# Designing a minibinder for a GNAT family protein from Actinomycetes

Target sequence: MRREDDQVVGSLWTRRTDWGARLTEISYAMAASARGFGFAAEAVDAVAIALILEHGFQRVELRVAPGNLASRRVAEKAGFSYEGLLRNAGFVSGGRVDLELWSFVAADLR

Starting minibinder: HNLVGVEVASSDELKVFAYEYEISDGSLLVFYMVLFPDGRPVVFLYHPPDGRRLTREELAEVARRKLEAIIRAARRFHDYLRRQ

Here is the predicted structure of the unmutated complex.
């Protein structure tokens, strides 16, 4: 009865952290059973807030590959701000790509 | 926003915090943040059944039951990320 209800429905992790700048870039993945429920955006928002308020970070970043509309919408709904396109910043199976930079900063909690 | 973490495990290699977050539809999202010495967090998300709030005792019980598996998974993932 409770196995599906108790399952971990997703994870988030840092891709890089700069302790001097109190900055971290995160990525995330949702279990298939949890997709379409809005959990990703709620989770990304909550985790960014916790990193800032309780763990001393000042800036949390997301990088979104072009064409990944789902990830872009998560960034938007989680309250991240688009800062621009990082030219030639990523690599996918087809070669190098640009990445969209999105951020959530301490001032956004106001 | 009253997002407050509870430390549920600590060692010289890592700390684990549990967070309870009410999402926009009124239901509850719980996440476990595993912090490694290099400052890299790994987070696992738990959605309670039927959107019911967990009591503090229930939250601690979930953490206790799943903690070993969460830490093991987080360590493997952290090791993978360090090699990238």
């Amino acid at each position: 009865m409770r196995r599906e209800d108790d399952q971990v429905v997703g994870s988030l992790w840092t891709r890089r952290t700069d302790w001097g700048a109190r900055l971290t870039e995160i990525s995330y993945a949702m279990a298939a059973s949890a997709r379409g429920f809005g959990f990703a955006a709620e989770a990304v928002d909550a985790v960014a807030i916790a990193l800032i308020l309780e763990h001393g970070f000042q800036r949390v970043e997301l990088r979104v590959a072009p064409g990944n509309l789902a990830s872009r919408r998560v960034a938007e709904k989680a309250g991240f701000s688009y800062e621009g396109l990082l030219r030639n910043a990523g690599f996918v199976s087809g070669g190098r790509v640009d990445l969209e930079l999105w951020s959530f900063v301490a001032a956004d909690l106001r | 926003h009253n997002l407050v973490g509870v430390e549920v495990a600590s060692s010289d290699e890592l700390k684990v915090f549990a967070y309870e977050y009410e999402i926009s539809d009124g239901s509850l999202l719980v996440f476990y943040m595993v912090l490694f010495p290099d400052g890299r967090p790994v987070v696992f998300l738990y959605h309670p059944p039927d959107g019911r709030r967990l009591t503090r005792e229930e939250l601690a019980e979930v953490a206790r039951r799943k903690l070993e598996a969460i830490i093991r998974a987080a360590r493997r993932f952290h090791d993978y990320l360090r090699r990238q």

All structures and binding effects here are computed, not measured.

## 1. Tyr21Phe and Pro48Phe

Are Tyr21Phe and Pro48Phe together tolerated without loss of affinity?

Prediction: Yes, and affinity even improves.

On the binder's second strand, Tyr21 hydrogen-bonds to target Asp45 and packs against Ala46. Phenylalanine gives up that bond but rests on both Glu42 and Ala46 of the target helix. On the fourth strand, Phe48 grazes target Gln7, where proline had no steady contact. Either substitution could explain the gain, and both enter the current lead.

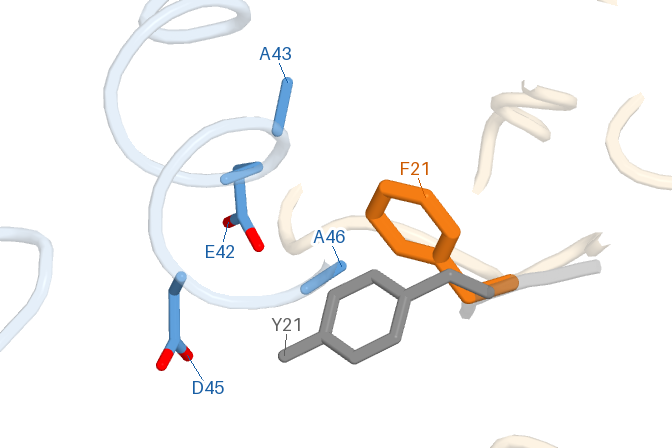
Tyr21Phe beside target Glu42, Asp45 and Ala46, with the old side chain gray, the new one orange and target residues blue. These views use one predicted model apiece and draw its polar contacts as dashes; only those that persist from model to model count as bonds in the text.

## 2. Leu81Arg

Does Leu81Arg reduce the binder's affinity for the target?

Prediction: No, affinity seems steady.

Leu81, on the binder's helix, lies against target Trp13. Arginine keeps that contact and also reaches target Thr14, hydrogen-bonding to its backbone. Its long carbon stem probably stands in for leucine, while the new bond brings no evident benefit. The lead keeps leucine.

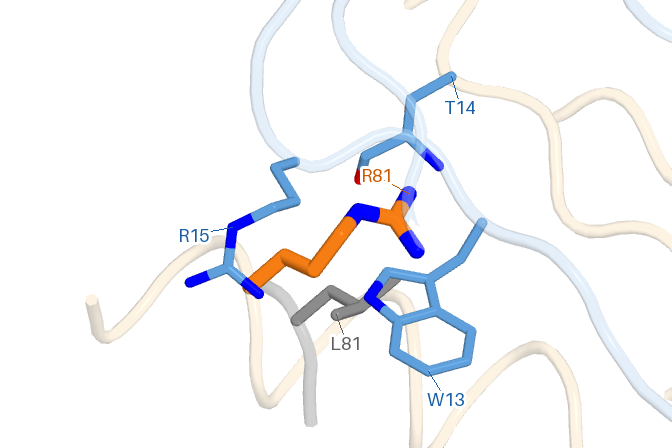
Leu81Arg with target Trp13, Thr14 and Arg15.

## 3. Ser24Gly

Suppose you are considering ordering Ser24Gly. Does it bind better or worse than the current lead?

Prediction: Neither, it is about the same.

In a binder loop, Ser24 hydrogen-bonds to target Glu42 through both backbone and side chain. Glycine only brushes that glutamate. The bonds may be worth little because water competes for the same groups. Serine stays.

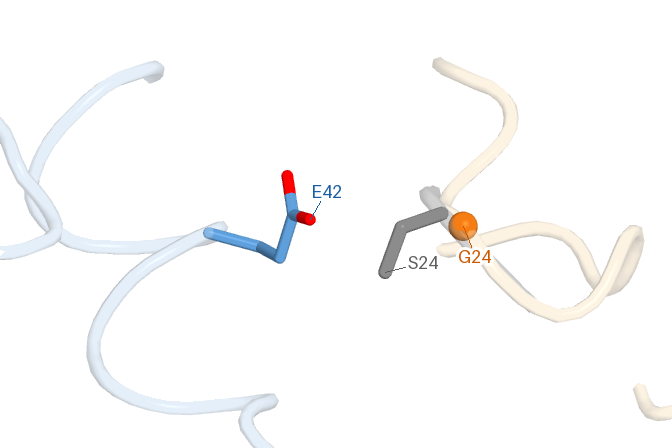
Ser24Gly next to target Glu42.

## 4. Val30Arg

Does Val30Arg weaken or strengthen the binder's association with the target?

Prediction: It strengthens it greatly.

Val30, on the binder's third strand, has no steady target contact. Arginine is long enough to form a salt bridge with target Glu4, and binder Phe48 now packs there too. Engaging this acidic spot plausibly helps, although other contacts shift, including the loss of backbone hydrogen bonds to target Glu42 and Glu54. Arg30 joins the lead.

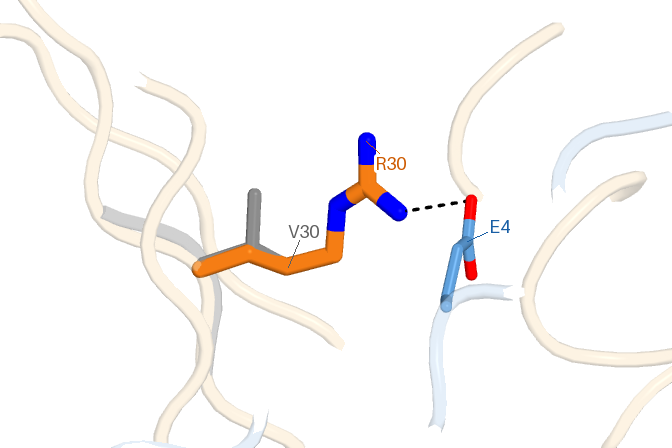
Val30Arg with target Glu4.

## 5. Phe31Val and Asp38Trp

Can the binder take Phe31Val and Asp38Trp without losing affinity?

Prediction: No, much affinity is lost.

Phe31, on the third strand, covers target Ala46 and Val47, whereas valine reaches only Val47. Asp38, in a binder loop, lightly touches target Thr17 and Trp19, but tryptophan finds no steady partner. Neighboring Gly39 also loses its backbone hydrogen bond to target Thr17. Reduced packing or a disturbed loop could be responsible, and both substitutions are dropped.

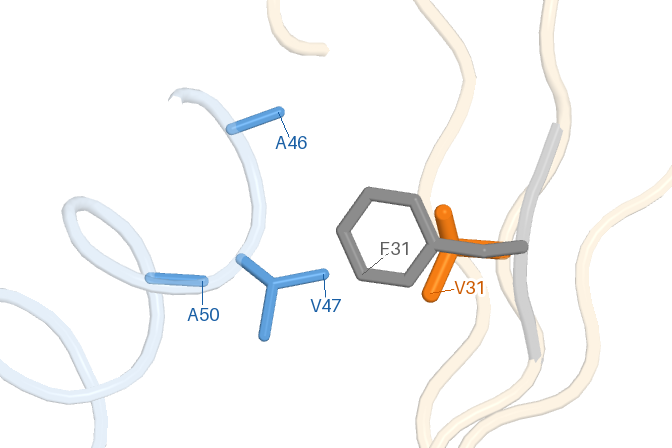
Phe31Val with target Ala46, Val47 and Ala50.

## 6. Met33Asp and Leu35Lys

Do Met33Asp and Leu35Lys reduce affinity for the target?

Prediction: Yes, affinity seems to fall sharply.

Both sit on the binder's third strand. Met33 packs against target Leu51, while aspartate instead hydrogen-bonds to target His55. Lys35 leans on that histidine, which leucine only grazed. Binder Tyr19 loses its hydrogen bonds, and Arg30 its salt bridge. Placing charges beside a hydrophobic patch may be costly, though the blame cannot be divided. Neither is kept.

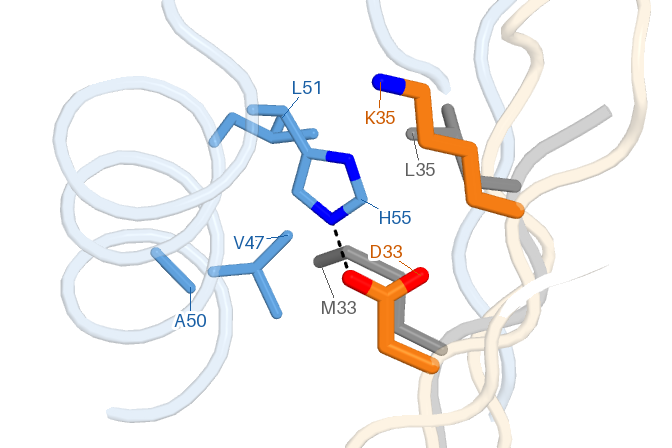
Met33Asp and Leu35Lys with target Val47, Ala50, Leu51 and His55.

## 7. Leu81Ile

If you ordered Leu81Ile, should you expect better or worse binding than from the current lead?

Prediction: Neither, binding is about the same.

Isoleucine packs against target Trp13 just as leucine and arginine do, so this helix position seems to accept various carbon-rich side chains. Binder Arg30 loses its salt bridge without apparent cost, suggesting that the bridge alone does not explain its earlier benefit. The lead is unchanged.

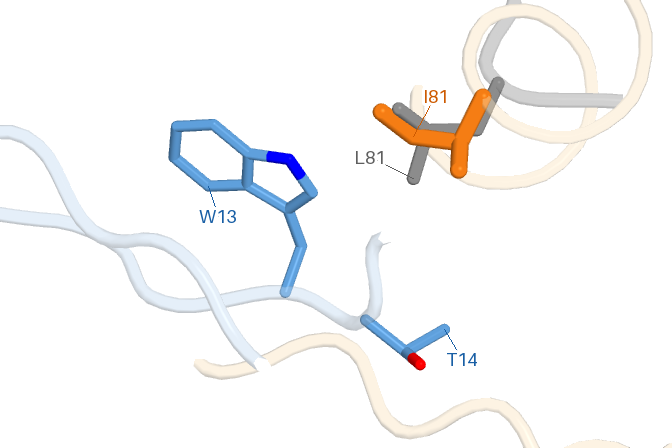
Leu81Ile with target Trp13 and Thr14.

## 8. Asp38Ile

Does Asp38Ile weaken or strengthen the association?

Prediction: It weakens it.

Aspartate skims target Thr17 and Trp19, and isoleucine only Trp19. Binder Arg40 gains contacts with target Arg15, but Gly39 loses its bond to Thr17, as it did in the candidate carrying Trp38. Aspartate often stabilizes tight turns, so a hydrophobic replacement may unsettle this loop. Asp38 remains.

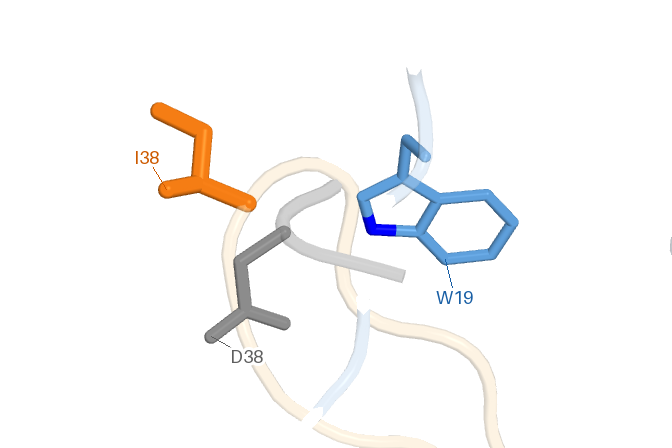
Asp38Ile near target Trp19.

## 9. Leu29Tyr

Is Leu29Tyr tolerated without loss of affinity?

Prediction: No, the loss is large.

Leu29, on the third strand, sits against target Phe39. Tyrosine touches both Phe39 and Val9, but binder His47 loses its own contact with Phe39. The hydrogen bond from binder Tyr19 to target Glu54 and the Arg30 salt bridge also disappear. The larger ring may crowd this corner and shift the binder. Leucine is retained.

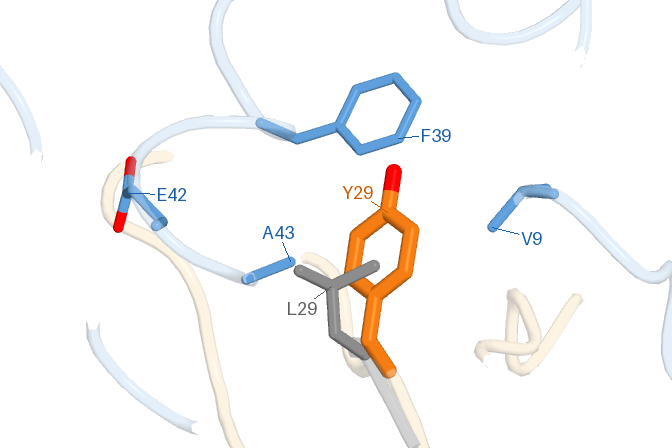
Leu29Tyr among target Val9, Phe39, Glu42 and Ala43.

## 10. Tyr19Phe

Does Tyr19Phe lower the binder's affinity?

Prediction: Yes, affinity seems to decrease.

Tyr19, on the second strand, packs against target Ala50 and Glu54 and hydrogen-bonds to Glu54 and His55. Phenylalanine preserves the packing but cannot make those bonds. The hydroxyl therefore appears useful at this polar end of the target helix, and tyrosine stays.

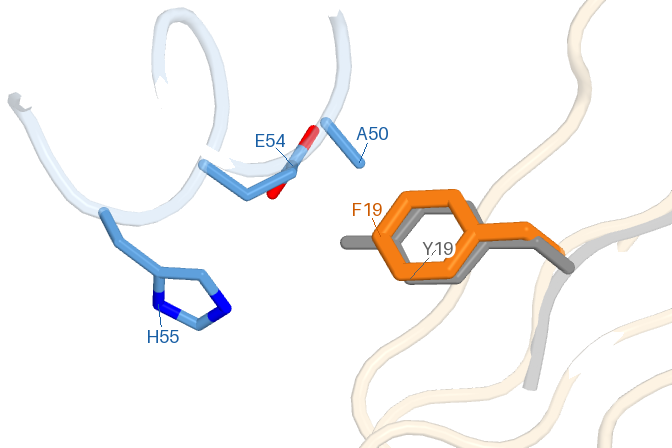
Tyr19Phe with target Ala50, Glu54 and His55.

## 11. Pro41Tyr

You are weighing an order for Pro41Tyr. Does it bind better or worse than the current lead?

Prediction: Better; binding improves.

Pro41, on the fourth strand, packs against target Thr14 and pairs with its backbone. Tyrosine keeps this pairing and, having the backbone NH that proline lacks, adds further hydrogen bonding to Thr14. Its ring reaches target Trp19, Leu51, His55 and Phe57, and its hydroxyl bonds to His55. Filling this largely aromatic pocket probably outweighs the loss of binder Gly39's bond to target Thr17. Tyr41 enters the lead.

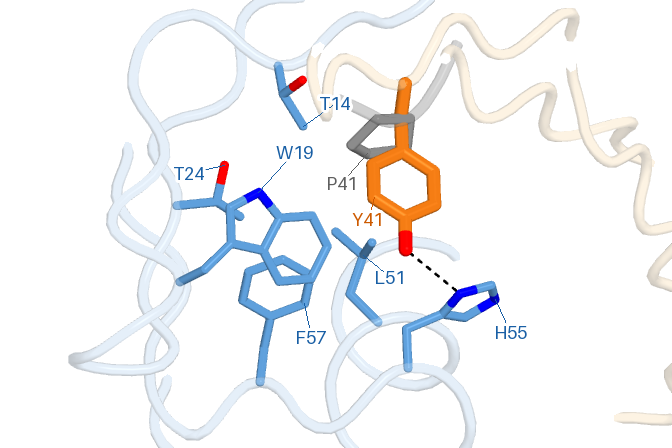
Pro41Tyr with target Thr14, Trp19, Leu51, His55 and Phe57.

## 12. Phe31Thr

Does Phe31Thr weaken or strengthen the association?

Prediction: It does neither.

In this lead, Phe31 spans target Ala46, Val47 and Ala50, while threonine merely grazes Val47. The contacts do not explain why so much packing is dispensable. The result hints that Asp38Trp was the costlier partner of Phe31Val, although both the replacement and the lead differ here. Phenylalanine stays.

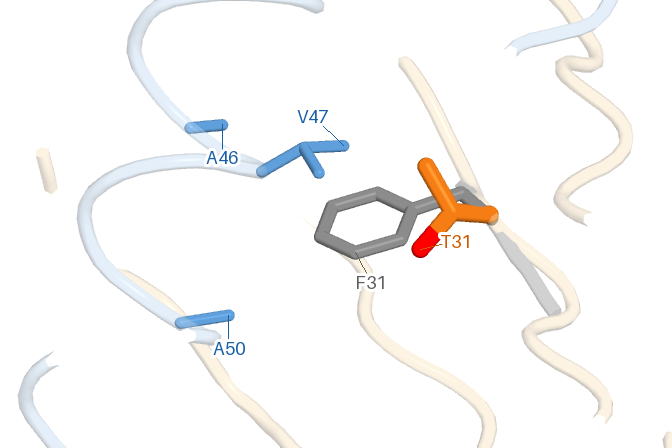
Phe31Thr with target Ala46, Val47 and Ala50.

## 13. Gly39Asn

Does the binder tolerate Gly39Asn without losing affinity?

Prediction: Yes, with affinity essentially unchanged.

Binder Gly39, on the fourth strand, lies in light contact with target Thr14, Thr17 and Trp19. Asparagine packs against Trp19, but binder Tyr41 loses its contact with that ring, so one interaction may simply replace another. The substitution is not adopted.

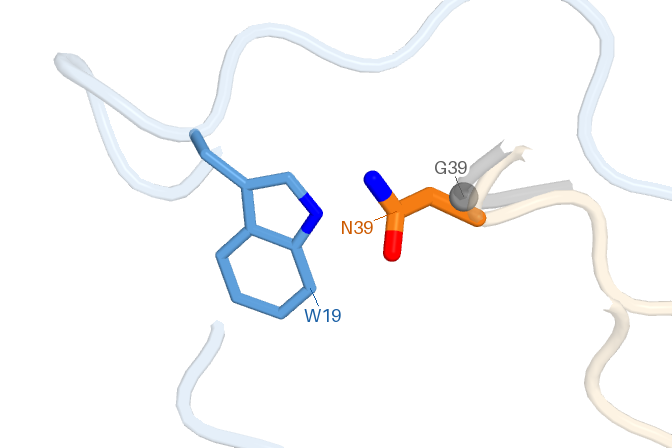
Gly39Asn beside target Trp19.

## 14. Phe77Tyr

Does Phe77Tyr reduce affinity for the target?

Prediction: No, affinity seems to hold.

Phe77, on the binder's helix, packs against target Trp13, and tyrosine does the same. The shared ring presumably does the work, since the added hydroxyl gains no hydrogen bond to the target. The lead keeps phenylalanine.

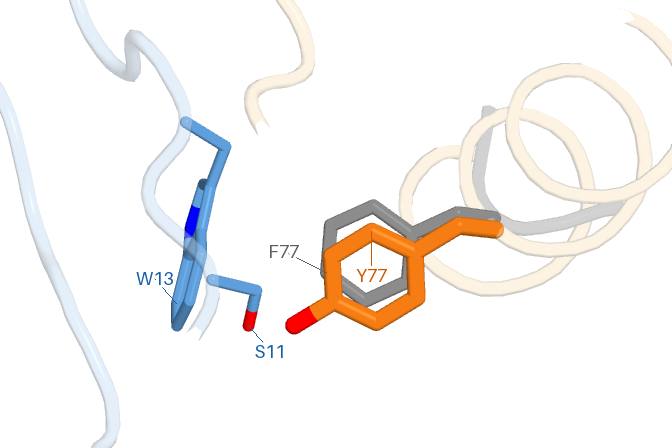
Phe77Tyr with target Ser11 and Trp13.

## 15. Leu45Ile

Would an order of Leu45Ile bring better or worse binding than the current lead?

Prediction: Neither, the two are comparable.

On the fourth strand, Leu45 pairs with the backbone of target Val9 and Gly10 and packs against Gly10, Ser11 and Ala43. Isoleucine, which suits strands well, preserves all this and adds packing on Val9. Either hydrophobic shape seems adequate, and leucine remains.

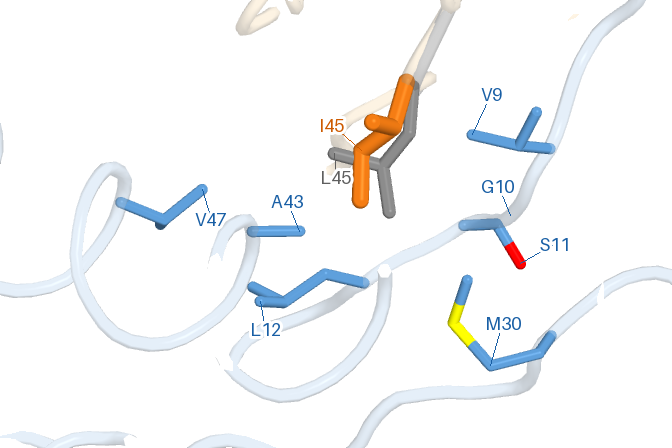
Leu45Ile with target Val9, Gly10, Ser11 and Ala43.

## 16. Phe17Gln

Does Phe17Gln weaken or strengthen the association?

Prediction: It does neither.

Phe17, on the second strand, rests against target His55, whereas glutamine hydrogen-bonds to it. Histidine is both aromatic and polar, which may explain why either partner serves. The lead is unchanged.

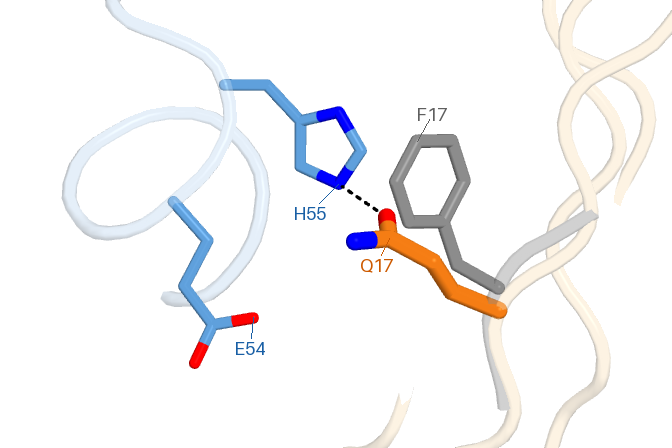
Phe17Gln with target Glu54 and His55.

## What this target wants from a binder

The best design overall is candidate 11, carrying Tyr21Phe, Val30Arg, Pro41Tyr and Pro48Phe. It is predicted to bind far better than the starting minibinder, with a confidently modelled interface.

Final sequence: HNLVGVEVASSDELKVFAYEFEISDGSLLRFYMVLFPDGRYVVFLYHFPDGRRLTREELAEVARRKLEAIIRAARRFHDYLRRQ

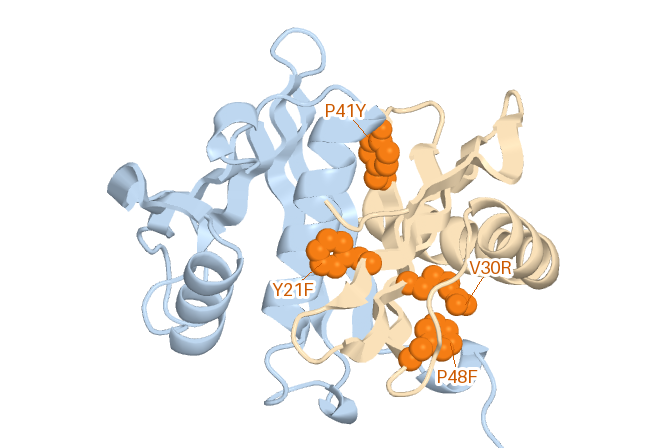
The final complex, with the target pale blue, the binder pale orange and side chains that differ from the start shown as orange spheres.

The predictions favor a binder that pairs with the target's Val9 to Thr14 strand through positions 41, 43 and 45, while its sheet covers the target helix from Phe39 to His55. They reward tyrosine at binder position 41, filling the pocket by target Trp19 and Phe57, and arginine at 30, facing target Glu4. Tyrosine is preferred at 19, where its hydroxyl can reach target Glu54 and His55. Phenylalanines at binder positions 21 and 48 are favored as a pair.

Against target Trp13, either phenylalanine or tyrosine serves at binder position 77, and leucine, isoleucine or arginine at 81. Binder positions 17, 24, 31, 39 and 45 also show some latitude.

The predictions argue against enlarging binder Leu29 to tyrosine, putting a hydrophobic residue in place of Asp38, removing the Tyr19 hydroxyl, or introducing charges at 33 and 35 together.